# Minibinder variants against an Eucampia antarctica fibronectin type-III domain-containing protein

The target is a fibronectin type-III domain-containing protein from Eucampia antarctica.

Target sequence: MTTPSQPKPTLVEATETVISVDFSPEASVQKYELKWKDYAAQSWDSKQVEFTTSDGKINVEVTNLNPGTTYCLKLVAEGKEEGPELIVDTETIGCTPKQKTCCTVQ

Starting binder sequence: SREAERRALLRELRVWERMLRRYYERRRFLREVLAEARAAGASPAVIRHIEFQIARTEFRIIRAIFSIREILAALRALQ

This is the structural model for those sequences.
């Protein structure tokens, strides 16, 4: 017998430096943790997810991210198996119609 | 509920569709930059750098399309 895995976090927004996700908490779970990393990194960063008076969805922001970078995010519930990963890219900075010379800089 | 789940899927779909539109526009822009650089006689290193940026954008397009397809499949399963 296996416990259900947690759901994949749902993407709400991705900017150059922020990824925002949400999920629906299970009634049986007391604590959640959101984990994230650069796709290429070997170790995960994490933070505890605080519950508030809820209408069924909890929103979590991850800030201070690198632009133009692929991130993996997953939800971990206390006492449960980890959920599947969300893979999302932050927006790039530079190389825009206003600033074409950035497209040629290594 | 089924209706709440459908609404959440539709919201997520709109997010990915918005991202996909931005990636398509970025790819088009980068293709224009590449054409201008070639016409200007840019070095091979500059050309390869622009091509690399296009390739990265194409991977992001593929990921967004995959996400959209998964969401659409989930929506069909709710019908």

All structures and binding changes described here are computed predictions, and none has been checked by measurement.

## R22A

With R22A in the binder's first helix, predicted affinity is lower than for the starting design, which remains the incumbent. Arg22 forms a salt bridge with the target's Glu91. Alanine is short and uncharged and makes no steady contact, so the missing charge pair is the likely cost.

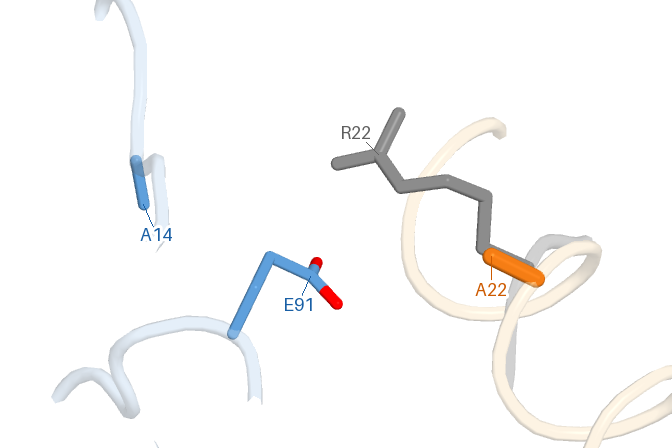
R22A near the target's Ala14 and Glu91, with the old side chain in gray, the new one in orange and target residues in blue. These views use one predicted model apiece and draw its polar contacts as dashes; the discussion ignores those that don't recur across predictions.

## E70F

Swapping Glu70 in the second helix for phenylalanine decreases predicted affinity. The glutamate pairs with the target's Lys8. The aromatic ring cannot supply that negative charge and finds no lasting contact of its own.

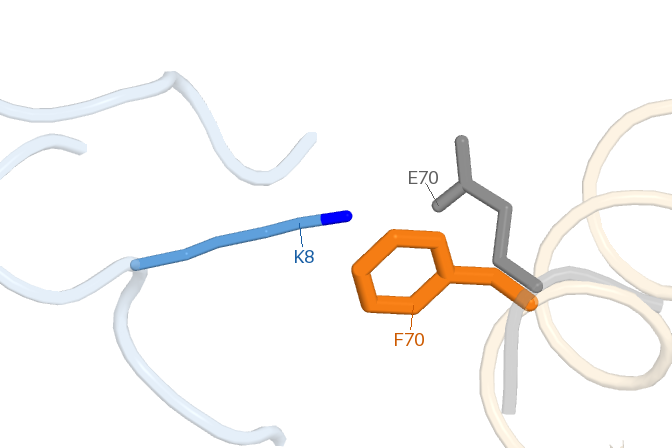
E70F beside the target's Lys8.

## R60H

Predicted affinity falls sharply with R60H. From the second helix, Arg60 hydrogen-bonds to the backbone of the target's Gly68, forms a salt bridge with Asp89 and rests against both. The histidine variant has no reliable binding pose, probably because a shorter, mostly neutral side chain cannot serve both partners.

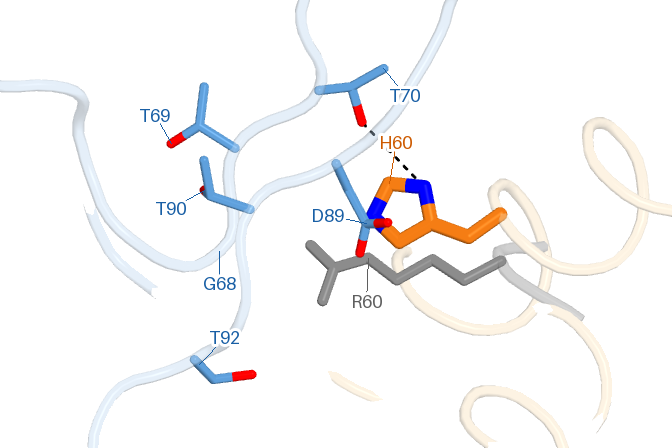
R60H with the target's Gly68, Thr69, Thr70, Asp89, Thr90 and Thr92.

## W16Y

The W16Y variant has lower predicted affinity. Trp16, in the first helix, lies against the target's Leu11 and Val88, whereas tyrosine reaches only Leu11. The larger double ring seems necessary to span these two hydrophobic strand residues.

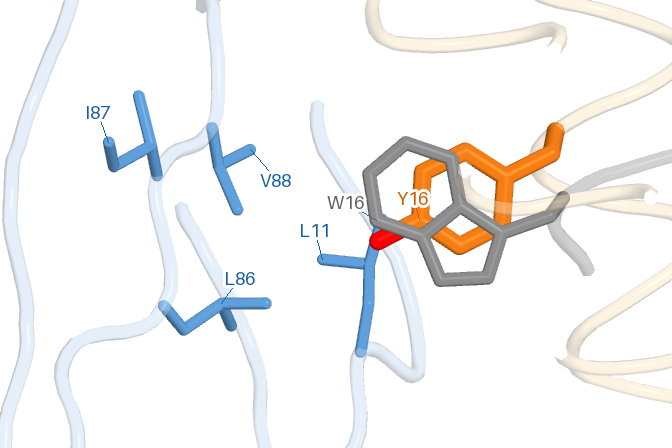
W16Y with the target's Leu11, Leu86, Ile87 and Val88.

## E12A

E12A raises predicted affinity and becomes the incumbent. Glu12, in the first helix, presses against the target's Thr10, while alanine only grazes Thr10 and Leu11. Elsewhere, the binder's Glu5 gains a salt bridge to the target's Lys57. The binder's Val46 and His49 lose contact with the target's Thr104, and His49 also loses its hydrogen bond to the Val105 backbone. A smaller side chain may let the first helix settle more comfortably against the strand.

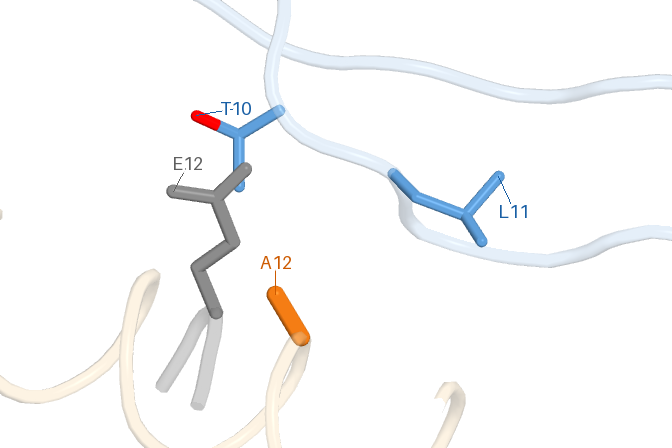
E12A next to the target's Thr10 and Leu11.

## V15Y

Against the new incumbent, predicted affinity is much lower for V15Y. Val15, in the first helix, makes a hydrophobic contact with the target's Leu11. With tyrosine the complex cannot be modelled with confidence, which suggests that the site needs a compact, nonpolar side chain.

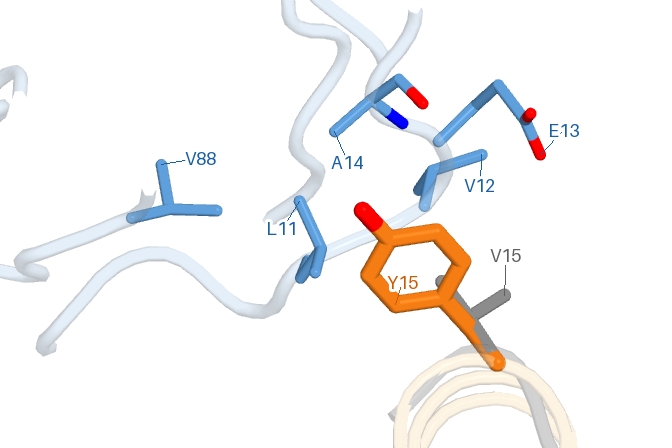
V15Y overlaid on the earlier design's pose, with target residues Leu11 to Ala14 and Val88.

## A12R

A large decrease in predicted affinity follows A12R. Ala12 just brushes the target's Thr10 and Leu11, and arginine leaves the binder without a dependable pose. Since alanine outperforms both glutamate and arginine, long charged side chains of either sign appear ill suited to this spot.

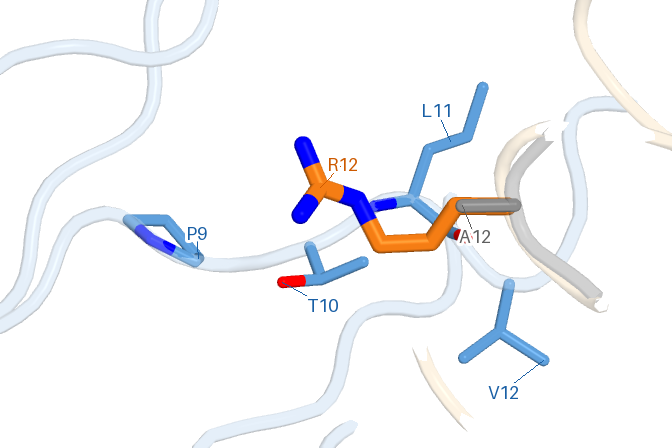
A12R overlaid on the earlier design's pose, with target residues Pro9 to Val12.

## E5R

Reversing the charge near the start of the first helix with E5R lowers predicted affinity. The salt bridge from Glu5 to the target's Lys57 disappears, and arginine makes only glancing contact with the target's Thr10. The lysine presumably favors an acidic partner.

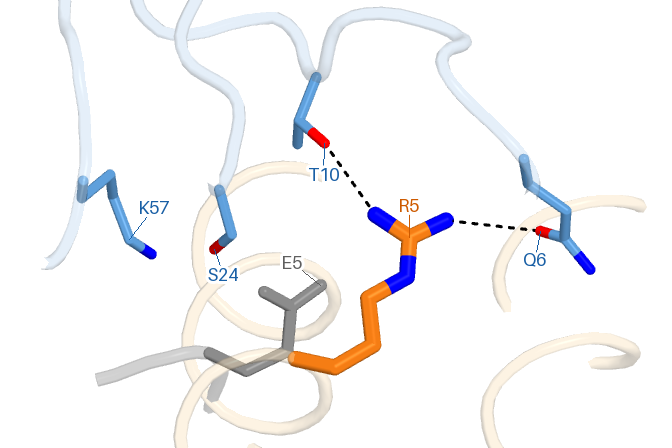
E5R with the target's Gln6, Thr10, Ser24 and Lys57.

## R60E

For R60E, predicted affinity is far below the incumbent's, and no convincing pose emerges. Glutamate cannot donate the hydrogen bond that Arg60 gives to the target's Gly68 backbone. It would also bring a negative charge toward the target's Asp89, likely turning attraction into repulsion.

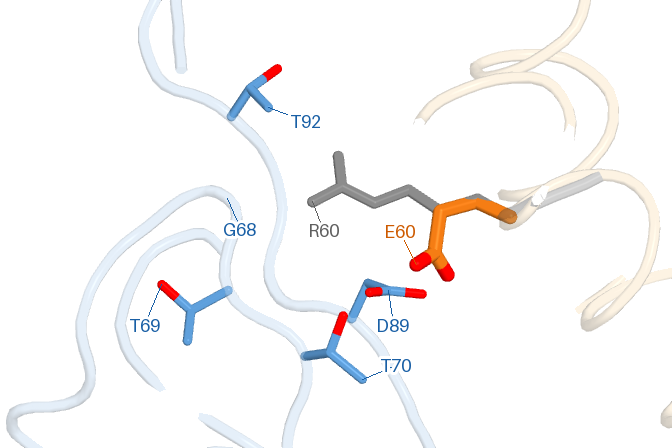
R60E overlaid on the earlier design's pose, with target residues Gly68 to Thr70, Asp89 and Thr92.

## R63K

R63K greatly decreases predicted affinity. Arg63, in the second helix, lies against the target's Ile87 and forms a salt bridge with Asp89. Lysine holds neither contact, and the binder shifts on the target. Positive charge alone is evidently insufficient: arginine's reach and its flat guanidinium group, with several hydrogen-bond donors, probably matter too.

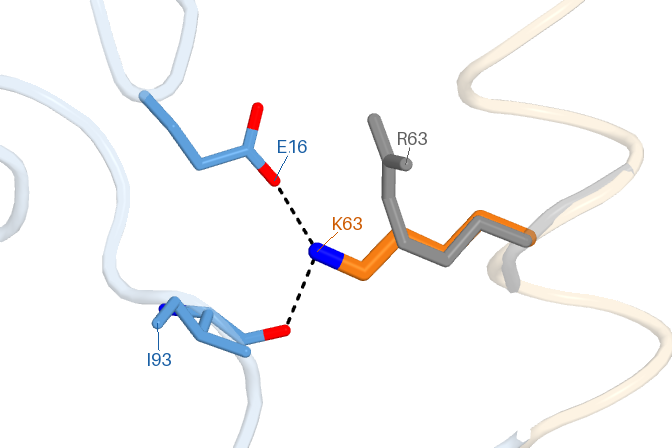
R63K with the old binder overlaid on the new pose, showing the target's Glu16 and Ile93.

## R11Y

Predicted affinity drops steeply when R11Y is made in the first helix, and the pose becomes uncertain. Arg11 has only a faint contact with the target's Val12, so the contacts do not explain a loss this large.

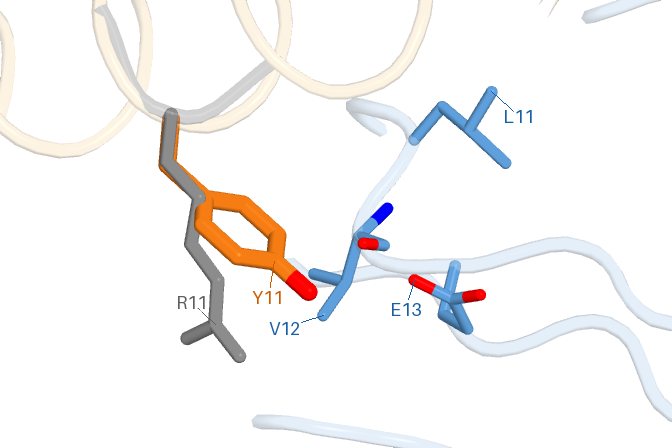
R11Y overlaid on the earlier design's pose, with the target's Leu11, Val12 and Glu13.

## V15Q

The V15Q swap gives much lower predicted affinity, with no well-defined complex. Glutamine puts a longer, polar side chain where Val15 meets the target's Leu11. Like tyrosine, it is bigger than valine and has a polar tip, so either size or polarity could be responsible.

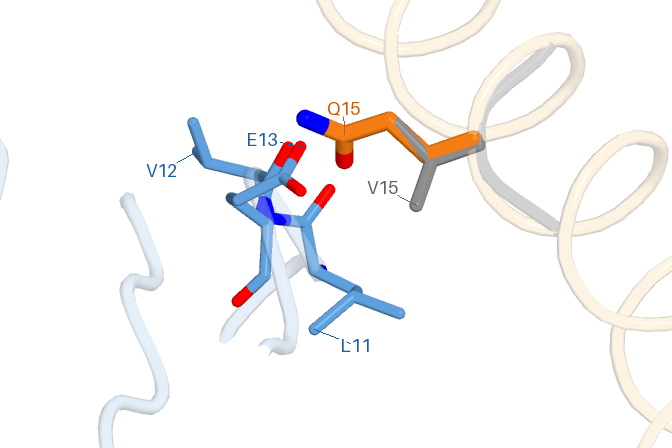
V15Q overlaid on the earlier design's pose, with the target's Leu11, Val12 and Glu13.

## E5D

Predicted affinity increases with E5D, and the new incumbent carries E12A+E5D. Aspartate keeps the salt bridge to the target's Lys57, and the binder's His49 regains its hydrogen bond to the backbone of the target's Val105. The shorter acid may hold the same charge pair with better geometry and less flexibility.

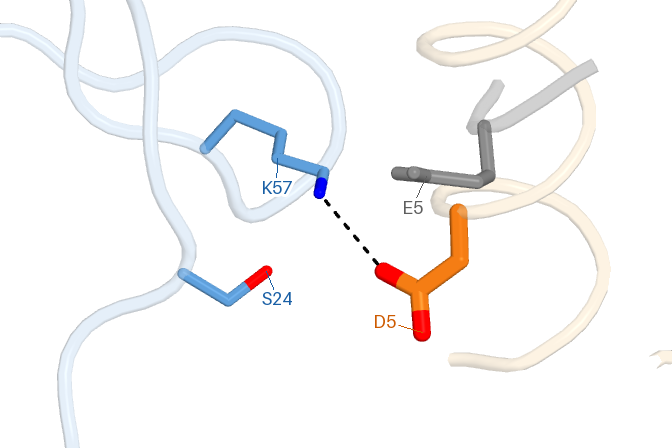
E5D with the target's Ser24 and Lys57.

## Y23H

Y23H, in the first helix, has higher predicted affinity and joins E12A+E5D in the incumbent. Tyr23 only skims the target's Asp89, and histidine makes no persistent contact with the target. No new interaction accounts for the gain.

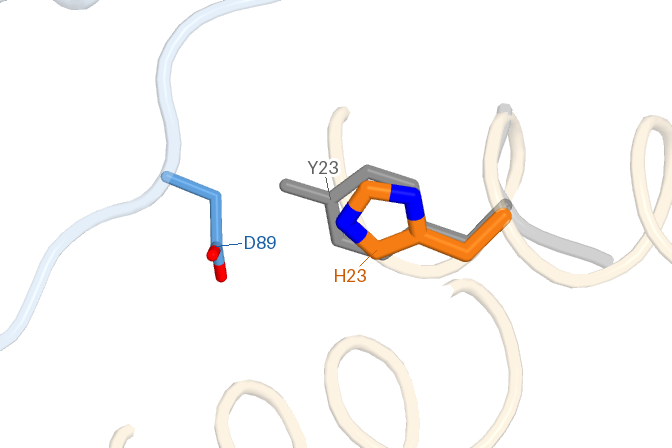
Y23H near the target's Asp89.

## E70K

With E70K, predicted affinity is lower than the incumbent's. The salt bridge to the target's Lys8 is lost, and the new lysine finds no stable partner. Neutral phenylalanine and positive lysine both fall short here, which points to the value of the negative charge.

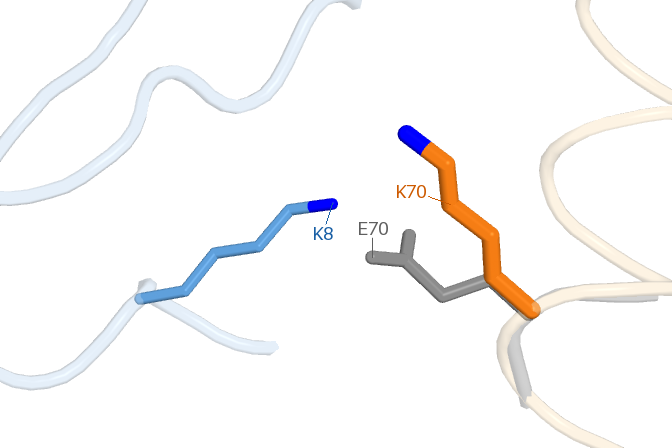
E70K beside the target's Lys8.

## A8R

A8R in the first helix causes a large fall in predicted affinity. Ala8 lightly touches the target's Thr10, Asp22 and Lys57, whereas arginine pushes against Lys57, bringing two positive charges together. The pose shifts, the binder's Asp5 loses its bridge to Lys57, and its Arg26 loses both packing and a backbone hydrogen bond with the target's Cys95. Crowding and repulsion probably both contribute.

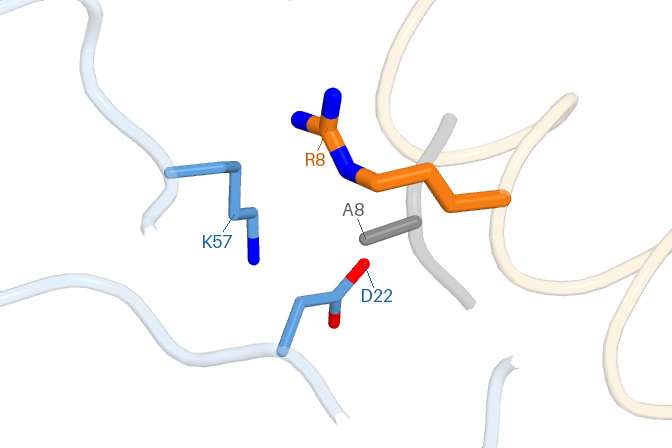
A8R with the target's Asp22 and Lys57.

## F29M

Predicted affinity is essentially unchanged by F29M, so the incumbent keeps Phe29. From the first helix, both side chains contact the target's Cys95, Thr96, Pro97, Lys100 and Cys103, suggesting that hydrophobic bulk matters more than aromaticity.

Other changes appear to offset each other. The binder's Arg11 and Arg18 gain hydrogen bonds to the target backbone at Val12 and Ala14, respectively, and Arg18 pairs with Glu91. Meanwhile, the binder's Arg26 loses its hydrogen bond to Cys95, its Val33 leaves Cys103 and its Val46 leaves Thr104.

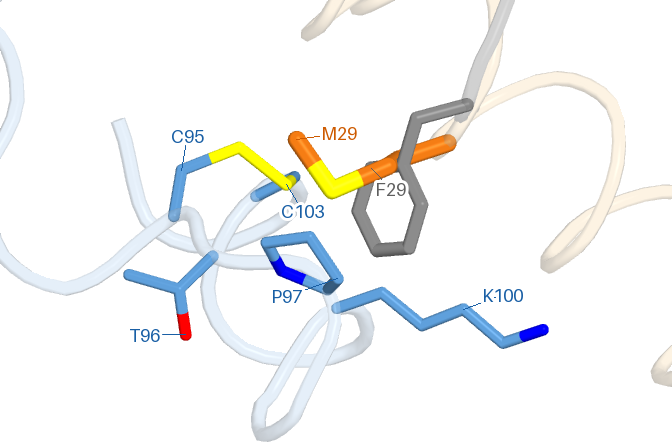
F29M with the target's Cys95, Thr96, Pro97, Lys100 and Cys103.

## R60Y

R60Y leaves predicted affinity far lower. Tyrosine makes no steady contact in place of arginine's links to the target's Gly68 and Asp89. Histidine, glutamate and tyrosine all lack a long, positively charged hydrogen-bond donor, the likely requirement here.

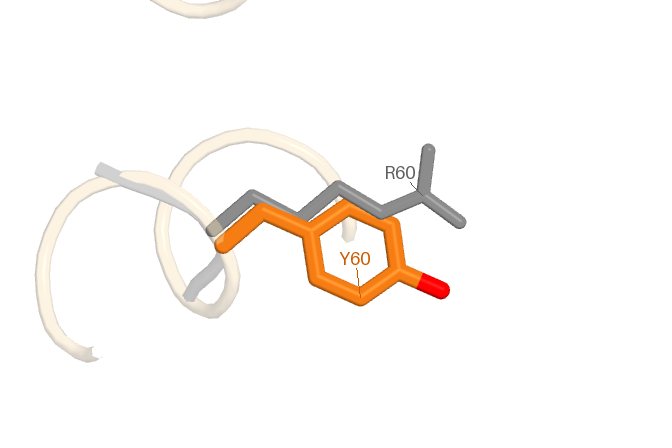
R60Y with the old binder overlaid on the new pose and no target residue close enough to draw.

## Q53M

The Q53M variant has about the same predicted affinity as the incumbent and is not carried forward. Gln53, in the second helix, hydrogen-bonds to the backbone of the target's Cys103, while methionine nestles against Cys95 and Cys103. The binder also loses packing from Arg26 to Cys95 and from His49 to Thr104, along with the hydrogen bond from Arg56 to Gly68. The new hydrophobic contact seems roughly to balance these losses.

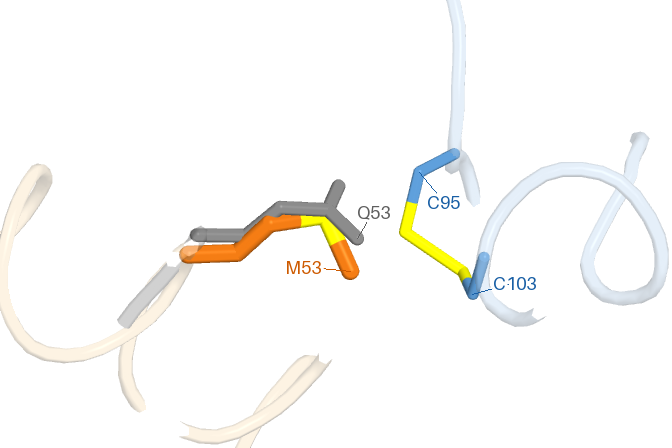
Q53M with the target's Cys95 and Cys103.

## The best design

The overall best design carries E12A+E5D+Y23H, and its predicted affinity is much higher than that of the starting binder. Its interface is modelled with confidence, and the binder's Asp5 both pairs with the target's Lys57 and hydrogen-bonds to Ser24.

Final binder sequence: SREADRRALLRALRVWERMLRRHYERRRFLREVLAEARAAGASPAVIRHIEFQIARTEFRIIRAIFSIREILAALRALQ

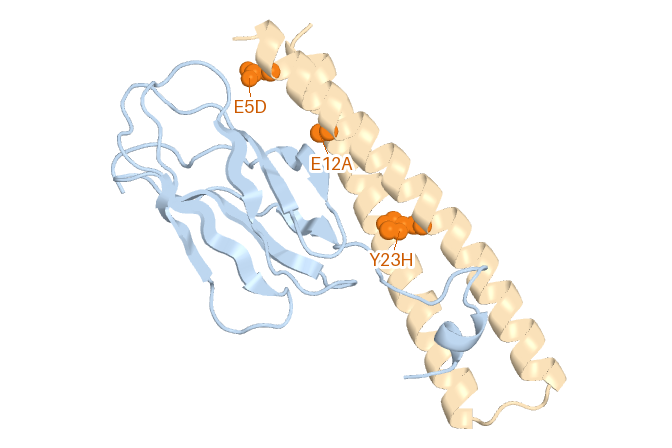
The whole final complex, with the target in pale blue, the binder in pale orange and the side chains that differ from the start as orange spheres.

## What this target wants from a binder

The predictions favor arginine at binder positions 60 and 63, both engaging the target's Asp89. Every swap tried there is very costly, even lysine at 63. Other charge pairs support them: binder Arg22 with target Glu91, binder Glu70 with target Lys8, and an acid at binder position 5, preferably aspartate, with target Lys57.

Against the target's Leu11 and Val88, the models prefer the binder's compact Val15 and broad Trp16. Around the target's Cys95 and Cys103 there is more freedom: binder position 29 accepts phenylalanine or methionine, and position 53 accepts glutamine or methionine. Histidine is favored over tyrosine at binder position 23, and arginine over tyrosine at 11, for reasons the contacts leave unclear.

The predictions argue against long charged side chains at binder positions 8 and 12, where alanine does best among those tried, and against larger polar ones at 15. They also disfavor placing positive charge opposite the target's Lys8 or Lys57.